Biochemist: Which surface of pig macrophage migration inhibitory factor does this antibody Fv cover? Here are the sequences.

Target: MPMFVVNTNVPRASVPDGFLSELTQQLVQAMGKPAQYIAVHVVPDQLMAFGGSSEPCALCSLHSIGKIGGAQNRSYSKLLCGLLAERLRISPDRIYINYYDMNAANVGWNGSTFA

Starting design: VH: EVKLHQSGAELVNPGASVKISCKAPGYDPTMPFTEWVKQRPGHGLEWIGEIDDVYGTTNYNEKFKDKATFTADTSSNTAYMQLSSLTSDDSAVYYCAKARFGYWGQGTTVTVSS VL: DIELTQSPSSMYASLGERVTITCKASQDVRRWLNWFQQKPGKSPKTLIYHAKLLMDGVPSRFSGSGSGQDYSLIISSLEFEDMGIYYCLQSYKSPSTFGGGTKLELK

In silico complex, binder last:
């Protein structure tokens, strides 16, 4: 069920064609979740500021049933901030990622929940 | 700490080609680019270009586009730079770098015989 | 191409002294600026990336500052092992470019 969303003021043209696929594969590796249950959403061209500046930035969320925790989140932050910096040229200190550990009963899929 | 290992020194004749390797200890998705740099006394450091090891795309400094060719082998975590049609101006130390110049290889000295 | 101008080109300093080296870019590099050290016959060692972020294992006496076109490397208290040549480099726009270097020697 992992859902990763990136909101950024980086232009659409600056997002590499393979970026969604790359993010999916890296989340498989990092979280041990099957690719078929991972959703990735990159939202470019947004009106945003970080610290009062309109320089490149990103506001992100990662939702998952399990696999969310202190040490794991530090590892995810290193991976995801690194990918965003390398692929979108966003300075790591201008990226926020919120982590959400979801109750299976609160996630709908295929006409039911994961409960 | 990432250690990049480059291939050894080369002594070559004018007009020949050399291929320099840069091996990373393992795959790191946050360091997809390999940068290549030339250093000569009196000329400082010059960026030759880069290859995206994952996507295979290249970006060459215009000054080197007819001199250098980049390839990468993801199965071995090794990037390559081939220098062609060597002249004495190509005698230099060549470095690879990863993580946007965060980590550097040990350098490869190329000497083109006079 | 973005030109990087380092100052000074060389300097002498005493152990324990605060050292400041500057790098001026010909246009805004948006803090995509690194500082690295090179000792004679050795490969470069990056100290600072993204203008102010310290590489792992680099002593805390090193710091970086700046934005836009003006950047500085600061060594708060010079140590013997800090001798060498310091370079800035920008990776904001292709081609990446390097400063001319600052040679730092002990008095």
């Amino acid at each position: 069920m992992p859902m990763f969303v990136v909101n950024t003021n980086v232009p659409r043209a600056s997002v590499p064609d393979g970026f969604l696929s790359e993010l999916t594969q890296q989340l498989v590796q990092a979280m041990g979740k099957p690719a078929q249950y991972i959703a990735v959403h990159v939202v470019p061209d947004q009106l945003m500021a970080f610290g009062g500046s309109s320089e490149p930035c990103a506001l992100c969320s990662l939702h998952s049933i399990g696999k969310i925790g202190g040490a794991q989140n530090r590892s995810y932050s290193k991976l995801l901030c690194g990918l965003l910096a390398e692929r979108l040229r966003i300075s790591p200190d201008r990226i926020y990622i919120n982590y959400y550990d979801m109750n299976a009963a609160n996630v709908g899929w295929n006409g039911s929940t994961f409960a | 700490e990432v250690k990049l290992h480059q291939s050894g020194a080369e002594l070559v004749n004018p007009g020949a080609s050399v291929k320099i390797s840069c091996k990373a200890p393992g795959y790191d998705p946050t360091m997809p680019f390999t940068e290549w740099v030339k250093q000569r006394p009196g000329h400082g450091l010059e960026w030759i270009g880069e290859i995206d090891d994952v996507y295979g795309t290249t970006n060459y400094n215009e000054k080197f586009k007819d001199k250098a060719t980049f390839t990468a082998d993801t199965s071995s975590n090794t990037a390559y730079m081939q220098l062609s049609s060597l002249t004495s101006d190509d005698s230099a130390v060549y470095y690879c770098a990863k993580a946007r110049f965060g980590y550097w290889g040990q350098g490869t000295t190329v000497t083109v015989s006079s | 191409d973005i030109e990087l101008t380092q100052s000074p080109s060389s300097m002498y300093a005493s152990l324990g002294e605060r050292v400041t080296i500057t790098c001026k870019a010909s246009q805004d590099v948006r803090r995509w600026l690194n500082w690295f050290q090179q000792k004679p016959g050795k490969s470069p060692k990056t100290l600072i990336y993204h203008a102010k972020l310290l590489m792992d294992g680099v002593p805390s006496r090193f710091s970086g500052s700046g934005s836009g076109q003006d950047y500085s490397l600061i060594i708060s208290s010079l140590e013997f092992e800090d001798m060498g040549i310091y370079y800035c480099l920008q990776s904001y726009k292709s081609p990446s470019t390097f400063g001319g270097g600052t040679k730092l020697e002990l008095k």

Structural biologist: It covers two helices and nearby loops. The heavy chain lies over the helices, around E22, Q26, L79, E86 and R87, while the light chain meets the loop from R89 to R94. Numbering is sequential along each chain, and residues not marked heavy or light are the target's. All structures and binding effects here are computed, and none is measured.

Biochemist: The opening round is heavy F33D/light R30N. Heavy F33 grazes E86 and R87, and light R30 grazes E55. What happens?

Structural biologist: Computed binding goes down sharply, and the antibody has no reliable placement. An aspartate near E86 could be repelled, but either substitution may be responsible. We keep the starting design.

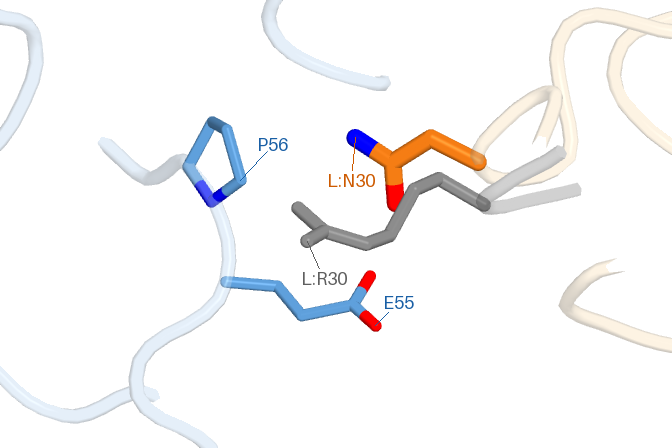
Light R30N near target E55 and P56, with the old side chain gray, the new one orange and target residues blue. Only one of the repeated predictions is pictured each time, with dashes for its possible hydrogen bonds; the description keeps to bonds found in a majority of the models.

Biochemist: What about heavy F33I alone, at that same marginal contact with E86 and R87?

Structural biologist: It is predicted to strengthen binding and becomes the working design. Isoleucine still only brushes those residues, but heavy Y55 gains a hydrogen bond to R87, and light S91 gains one to R89. A smaller hydrophobic side chain may let its neighbours settle better.

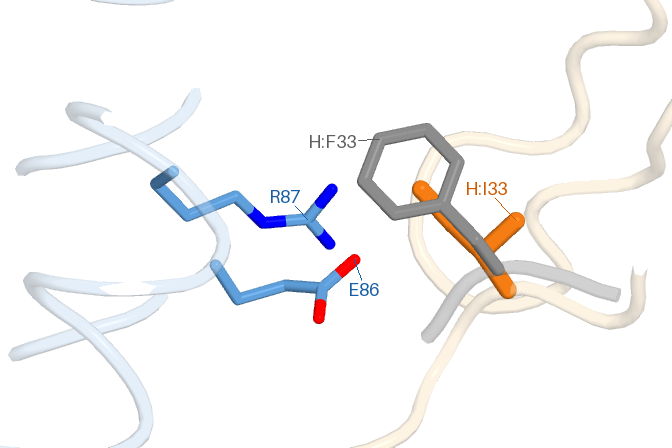
Heavy F33I beside target E86 and R87.

Biochemist: Heavy R100 forms a salt bridge with E86, hydrogen-bonds to its backbone and lies against R89, a like charge. How does heavy R100H fare?

Structural biologist: The modelled interface deteriorates, so arginine stays. Histidine touches and hydrogen-bonds to E86, but the salt bridge goes, as does the bond from light S91 to R89. Arginine's reach and charge seem to outweigh any repulsion from R89.

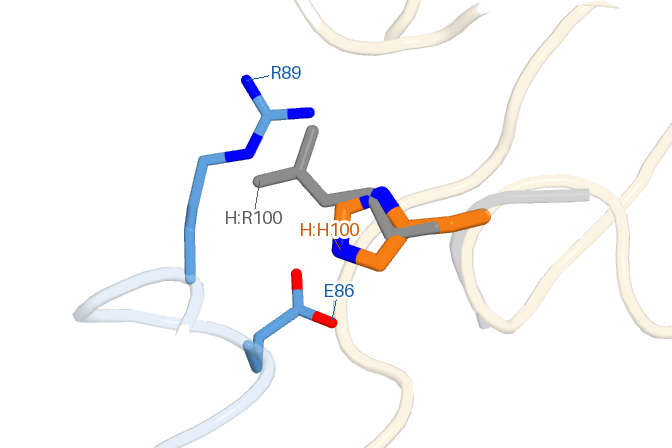
Heavy R100H with target E86 and R89.

Biochemist: Light H50 rests on the target's S91 and hydrogen-bonds to it. What does light H50Y do?

Structural biologist: Computed binding is essentially unchanged, and histidine is retained. Tyrosine rests on the same serine without the hydrogen bond, so in this setting the larger ring apparently adds little.

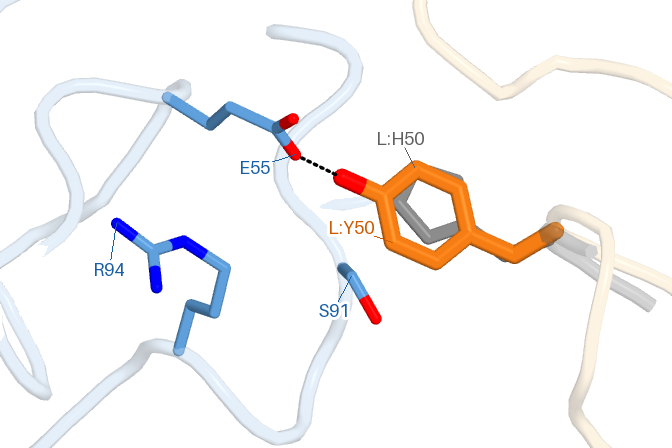
Light H50Y near target E55, S91 and R94.

Biochemist: Take heavy Y55L/light R31H. The tyrosine contacts P16, G18, E22 and R87, hydrogen-bonding to the latter two, while light R31 sits near the like-charged R94.

Structural biologist: The pair is expected to reduce affinity greatly and is dropped. Leucine keeps only G18 and R87, and histidine has no stable contact. Losing the tyrosine's hydrogen bonds is a plausible cause, though this round cannot separate the substitutions.

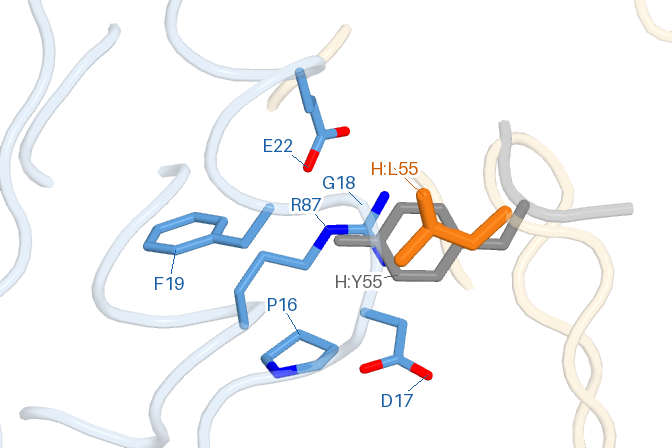
Heavy Y55L among target P16, D17, G18, F19, E22 and R87.

Biochemist: Light W32 lies against R89 and I90. What comes of light W32I?

Structural biologist: The modelled interface improves, and this joins heavy F33I in the working design. Isoleucine touches only R89, and light H50 loses its hydrogen bond to the target's S91, but light L53 now reaches P92. Perhaps the bulky tryptophan keeps the light chain from seating well on this loop.

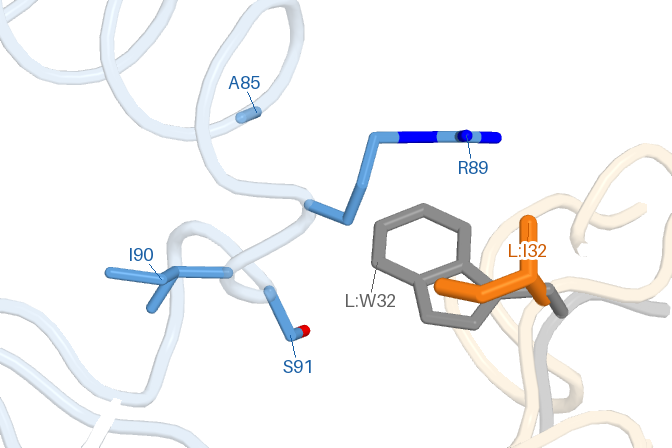
Light W32I with target A85, R89, I90 and S91.

Biochemist: And light I32P/H50Y? The isoleucine touches R89, and the histidine touches the target's S91.

Structural biologist: Together they are expected to enhance affinity, and both are carried forward. Proline keeps the R89 contact. Tyrosine spreads over A85 and the target loop from R89 to P92, hydrogen-bonding to the A85 backbone. Light R30 also reaches P56, and light R31 forms a salt bridge with E55. Tyrosine makes little difference alongside light W32, so a smaller neighbour may give it room, but the proline's own share is unknown.

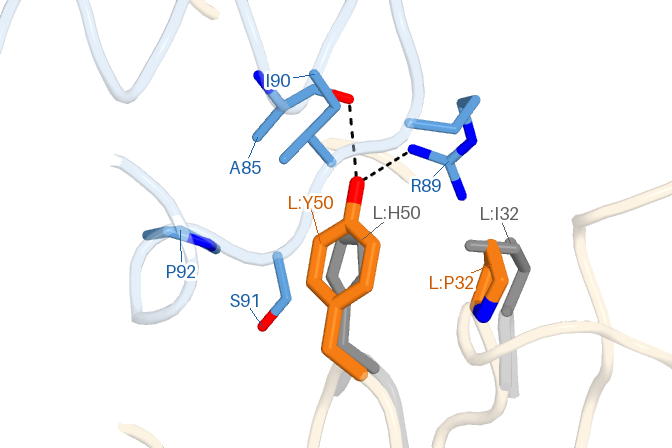
Light I32P/H50Y with target A85, R89, I90, S91 and P92.

Biochemist: Heavy P32 sits against E86 and R87, and light Y50 has that broad loop contact. How does heavy P32A/light Y50W compare?

Structural biologist: Computed binding falls steeply, so neither is kept. Tryptophan covers the loop but loses A85 and its hydrogen bond. Heavy A32 and I33 make backbone hydrogen bonds to E86, yet heavy P29 leaves L79 and heavy Y55 loses its bond to R87. Both the proline's rigidity and the tyrosine's hydroxyl could matter.

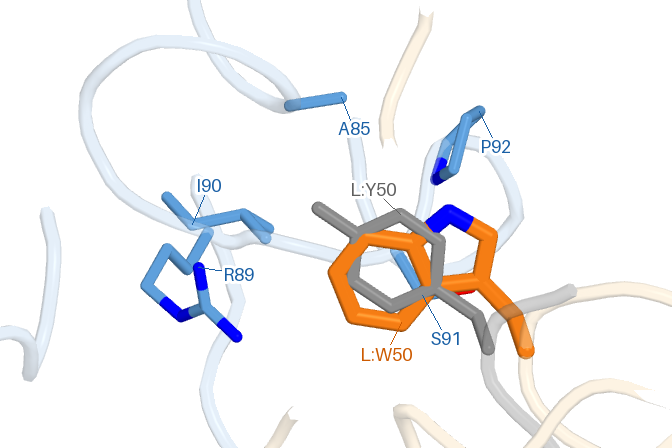
Light Y50W with target A85, R89, I90, S91 and P92.

Biochemist: What about heavy R100K/light R30Y? Heavy R100 engages E86 and R89, and light R30 touches P56.

Structural biologist: This is predicted to weaken binding severely, and both arginines stay. No dependable arrangement of the complex emerges. Lysine keeps the charge without arginine's broad hydrogen-bonding group, but the new tyrosine could equally be the cause.

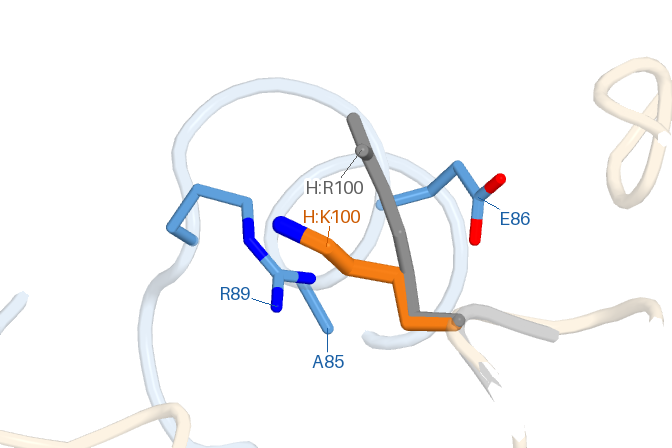
Heavy R100K near target A85, E86 and R89, with the variant laid onto the earlier design's pose.

Biochemist: Light Y50A takes away the ring that covers A85 and R89 through P92. What is the result?

Structural biologist: The modelled interface deteriorates badly, and tyrosine remains. Alanine hardly reaches the target's S91, while light R30 loses P56 and light L53 loses P92. As a single substitution, this points to the tyrosine as an anchor that also supports neighbouring contacts.

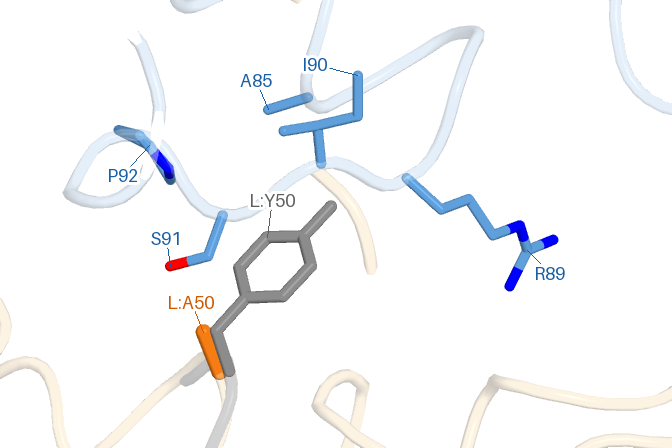
Light Y50A with target A85, R89, I90, S91 and P92.

Biochemist: Consider heavy T30D/light P32V. The threonine rests on L79 and G82, and the proline on R89.

Structural biologist: Computed binding drops a long way, and the pair is set aside. The model cannot place the antibody with confidence. A charge against the nonpolar L79 could be costly, and valine could reshape the light loop, but neither effect is isolated.

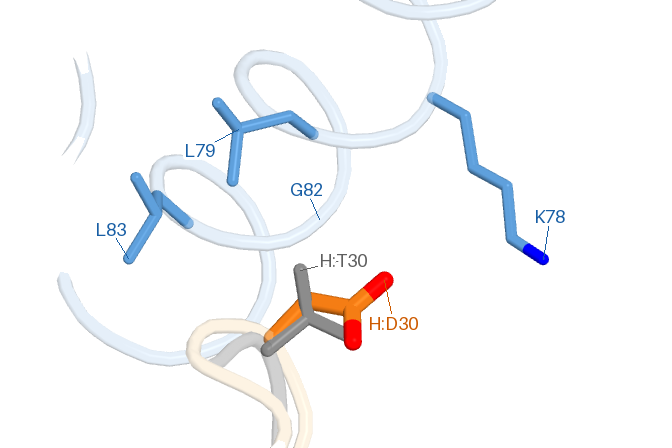
Heavy T30D near target K78, L79, G82 and L83.

Biochemist: Heavy V54 only skims E22 and R87. What follows from heavy V54Q?

Structural biologist: It is expected to reduce affinity, so valine stays. Glutamine finds no lasting contact, and the adjacent heavy Y55 loses P16, G18 and its hydrogen bond to E22. Valine probably helps by positioning that tyrosine.

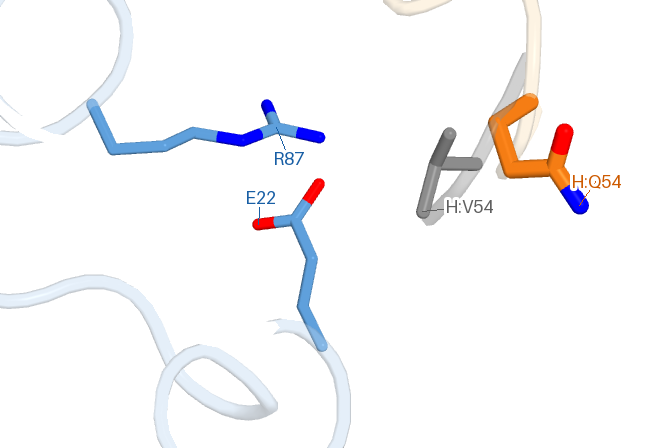
Heavy V54Q near target E22 and R87.

Biochemist: Heavy P32K/light P32A changes a proline in each chain, the heavy one against E86 and R87, the light one against R89. How does it fare?

Structural biologist: A large weakening of binding is predicted, and both prolines remain. Lysine merely grazes E86, alanine makes no consistent contact, and heavy R100 loses its salt bridge to E86. Light K52 gains one with D93, evidently without compensating. Either proline may be holding its loop in a useful shape.

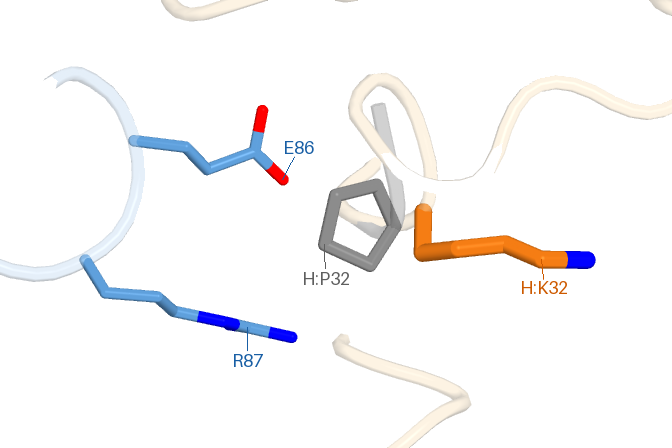
Heavy P32K beside target E86 and R87.

Biochemist: Heavy Y55 contacts P16, G18, E22 and R87, and now hydrogen-bonds to the F19 backbone as well as E22 and R87. What does heavy Y55R do?

Structural biologist: Computed binding goes down greatly, so we keep tyrosine. Arginine forms a salt bridge with E22 and a hydrogen bond to the D17 backbone, but brings positive charge close to R87. The salt bridge from heavy R100 to E86 also disappears. A neutral ring seems better suited to a site with both charges.

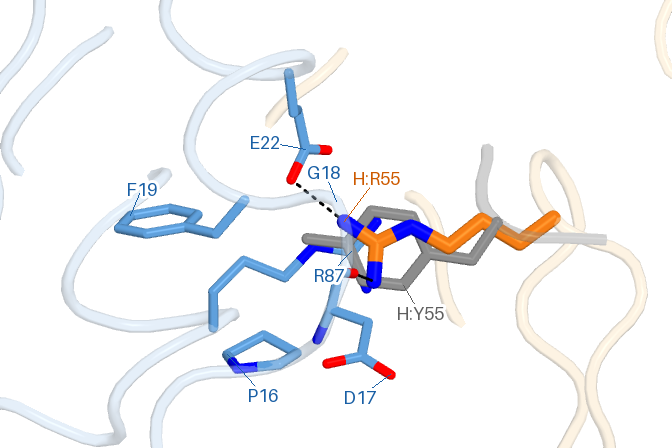
Heavy Y55R among target P16, D17, G18, F19, E22 and R87.

Biochemist: And heavy T30Q, where the threonine meets L79 and G82?

Structural biologist: The modelled interface gets much worse, and threonine is retained. Glutamine keeps G82 but trades L79 for K78. The helix here probably favors a short side chain whose methyl group can lie against the leucine.

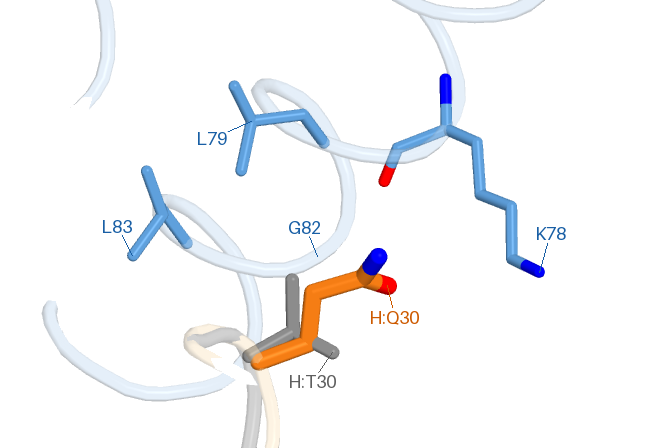
Heavy T30Q with target K78, L79, G82 and L83.

Biochemist: What about light Y50E, replacing the tyrosine that spans A85 and R89 through P92?

Structural biologist: That is predicted to weaken binding and is not adopted. Glutamate touches only the target's S91, with a hydrogen bond, while light R30 loses P56 and light R31 loses its E55 salt bridge. As with alanine, the ring's broad coverage seems to be what is missing.

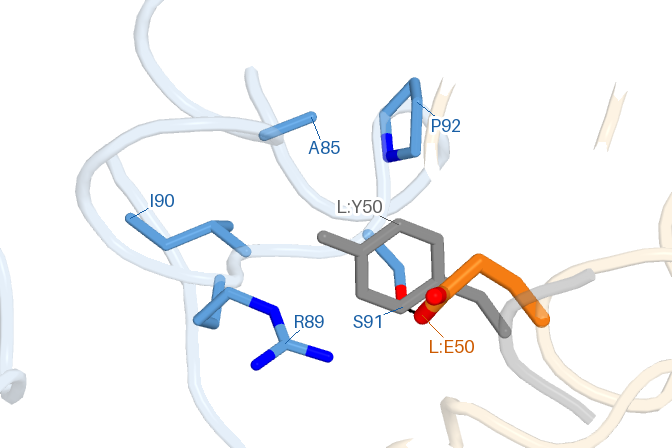
Light Y50E with target A85, R89, I90, S91 and P92.

Biochemist: Take heavy P29G/light R31Q. The proline lies on Q26 and L79, and the arginine pairs with E55 while sitting near R94.

Structural biologist: These are expected to reduce affinity substantially, so the working design stands. Both new residues make only glancing contacts, though light Y49 picks up P92. The lost proline packing, the lost salt bridge or both could account for it.

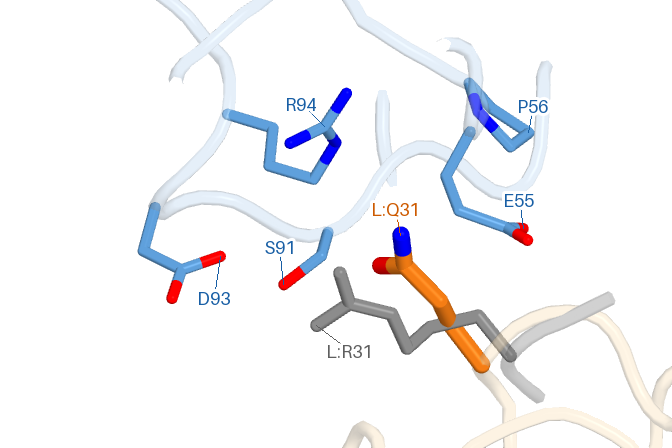
Light R31Q near target E55, P56, S91, D93 and R94.

Biochemist: How does heavy Y55D fare, in place of the ring that sits by P16 and G18 and bonds to F19, E22 and R87?

Structural biologist: Computed binding drops sharply, and tyrosine stays. Aspartate holds no stable contact with the target. It is probably too short for the site and may be repelled by E22.

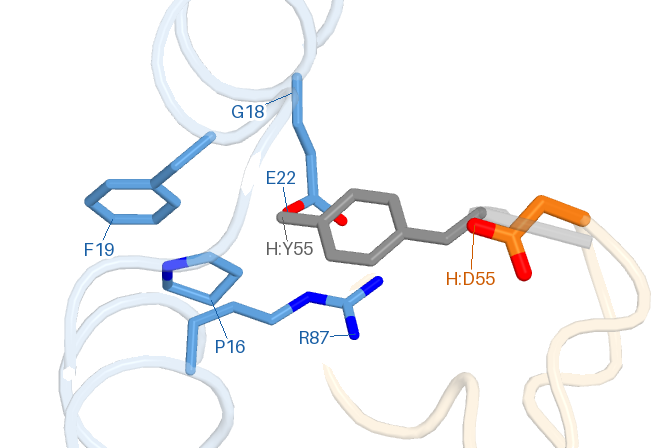
Heavy Y55D near target P16, G18, F19, E22 and R87.

Biochemist: Which design is best overall?

Structural biologist: The one from round seven, carrying heavy F33I and light W32P/H50Y relative to the start. It is predicted to bind far more strongly, and its interface is modelled with confidence.

Final design: VH: EVKLHQSGAELVNPGASVKISCKAPGYDPTMPITEWVKQRPGHGLEWIGEIDDVYGTTNYNEKFKDKATFTADTSSNTAYMQLSSLTSDDSAVYYCAKARFGYWGQGTTVTVSS VL: DIELTQSPSSMYASLGERVTITCKASQDVRRPLNWFQQKPGKSPKTLIYYAKLLMDGVPSRFSGSGSGQDYSLIISSLEFEDMGIYYCLQSYKSPSTFGGGTKLELK

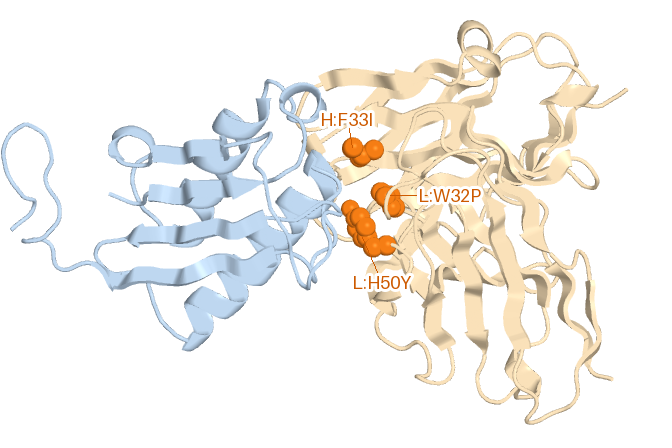
The whole final complex, with the target pale blue, the binder pale orange and side chains that differ from the start as orange spheres.

Biochemist: So what does this target want from a binder?

Structural biologist: The predictions favor two tyrosines, each combining broad packing with hydrogen bonds. Heavy Y55 sits between E22 and R87, and light Y50 covers A85 and the loop from R89 to P92. They also favor arginine at heavy 100 to pair with E86, and a compact threonine at heavy 30 against L79 and G82.

Around these, modest nonpolar side chains do well: isoleucine at heavy 33, valine at heavy 54, and something smaller than tryptophan at light 32, proline in the best design. The prolines at heavy 29 and 32 and the arginines at light 30 and 31 look worth keeping, though they change only in paired substitutions.

The predictions argue against charged replacements for either tyrosine, alanine at light 50, histidine at heavy 100, and glutamine at heavy 30 or 54. A new salt bridge does not appear to repay the loss of a well-seated ring.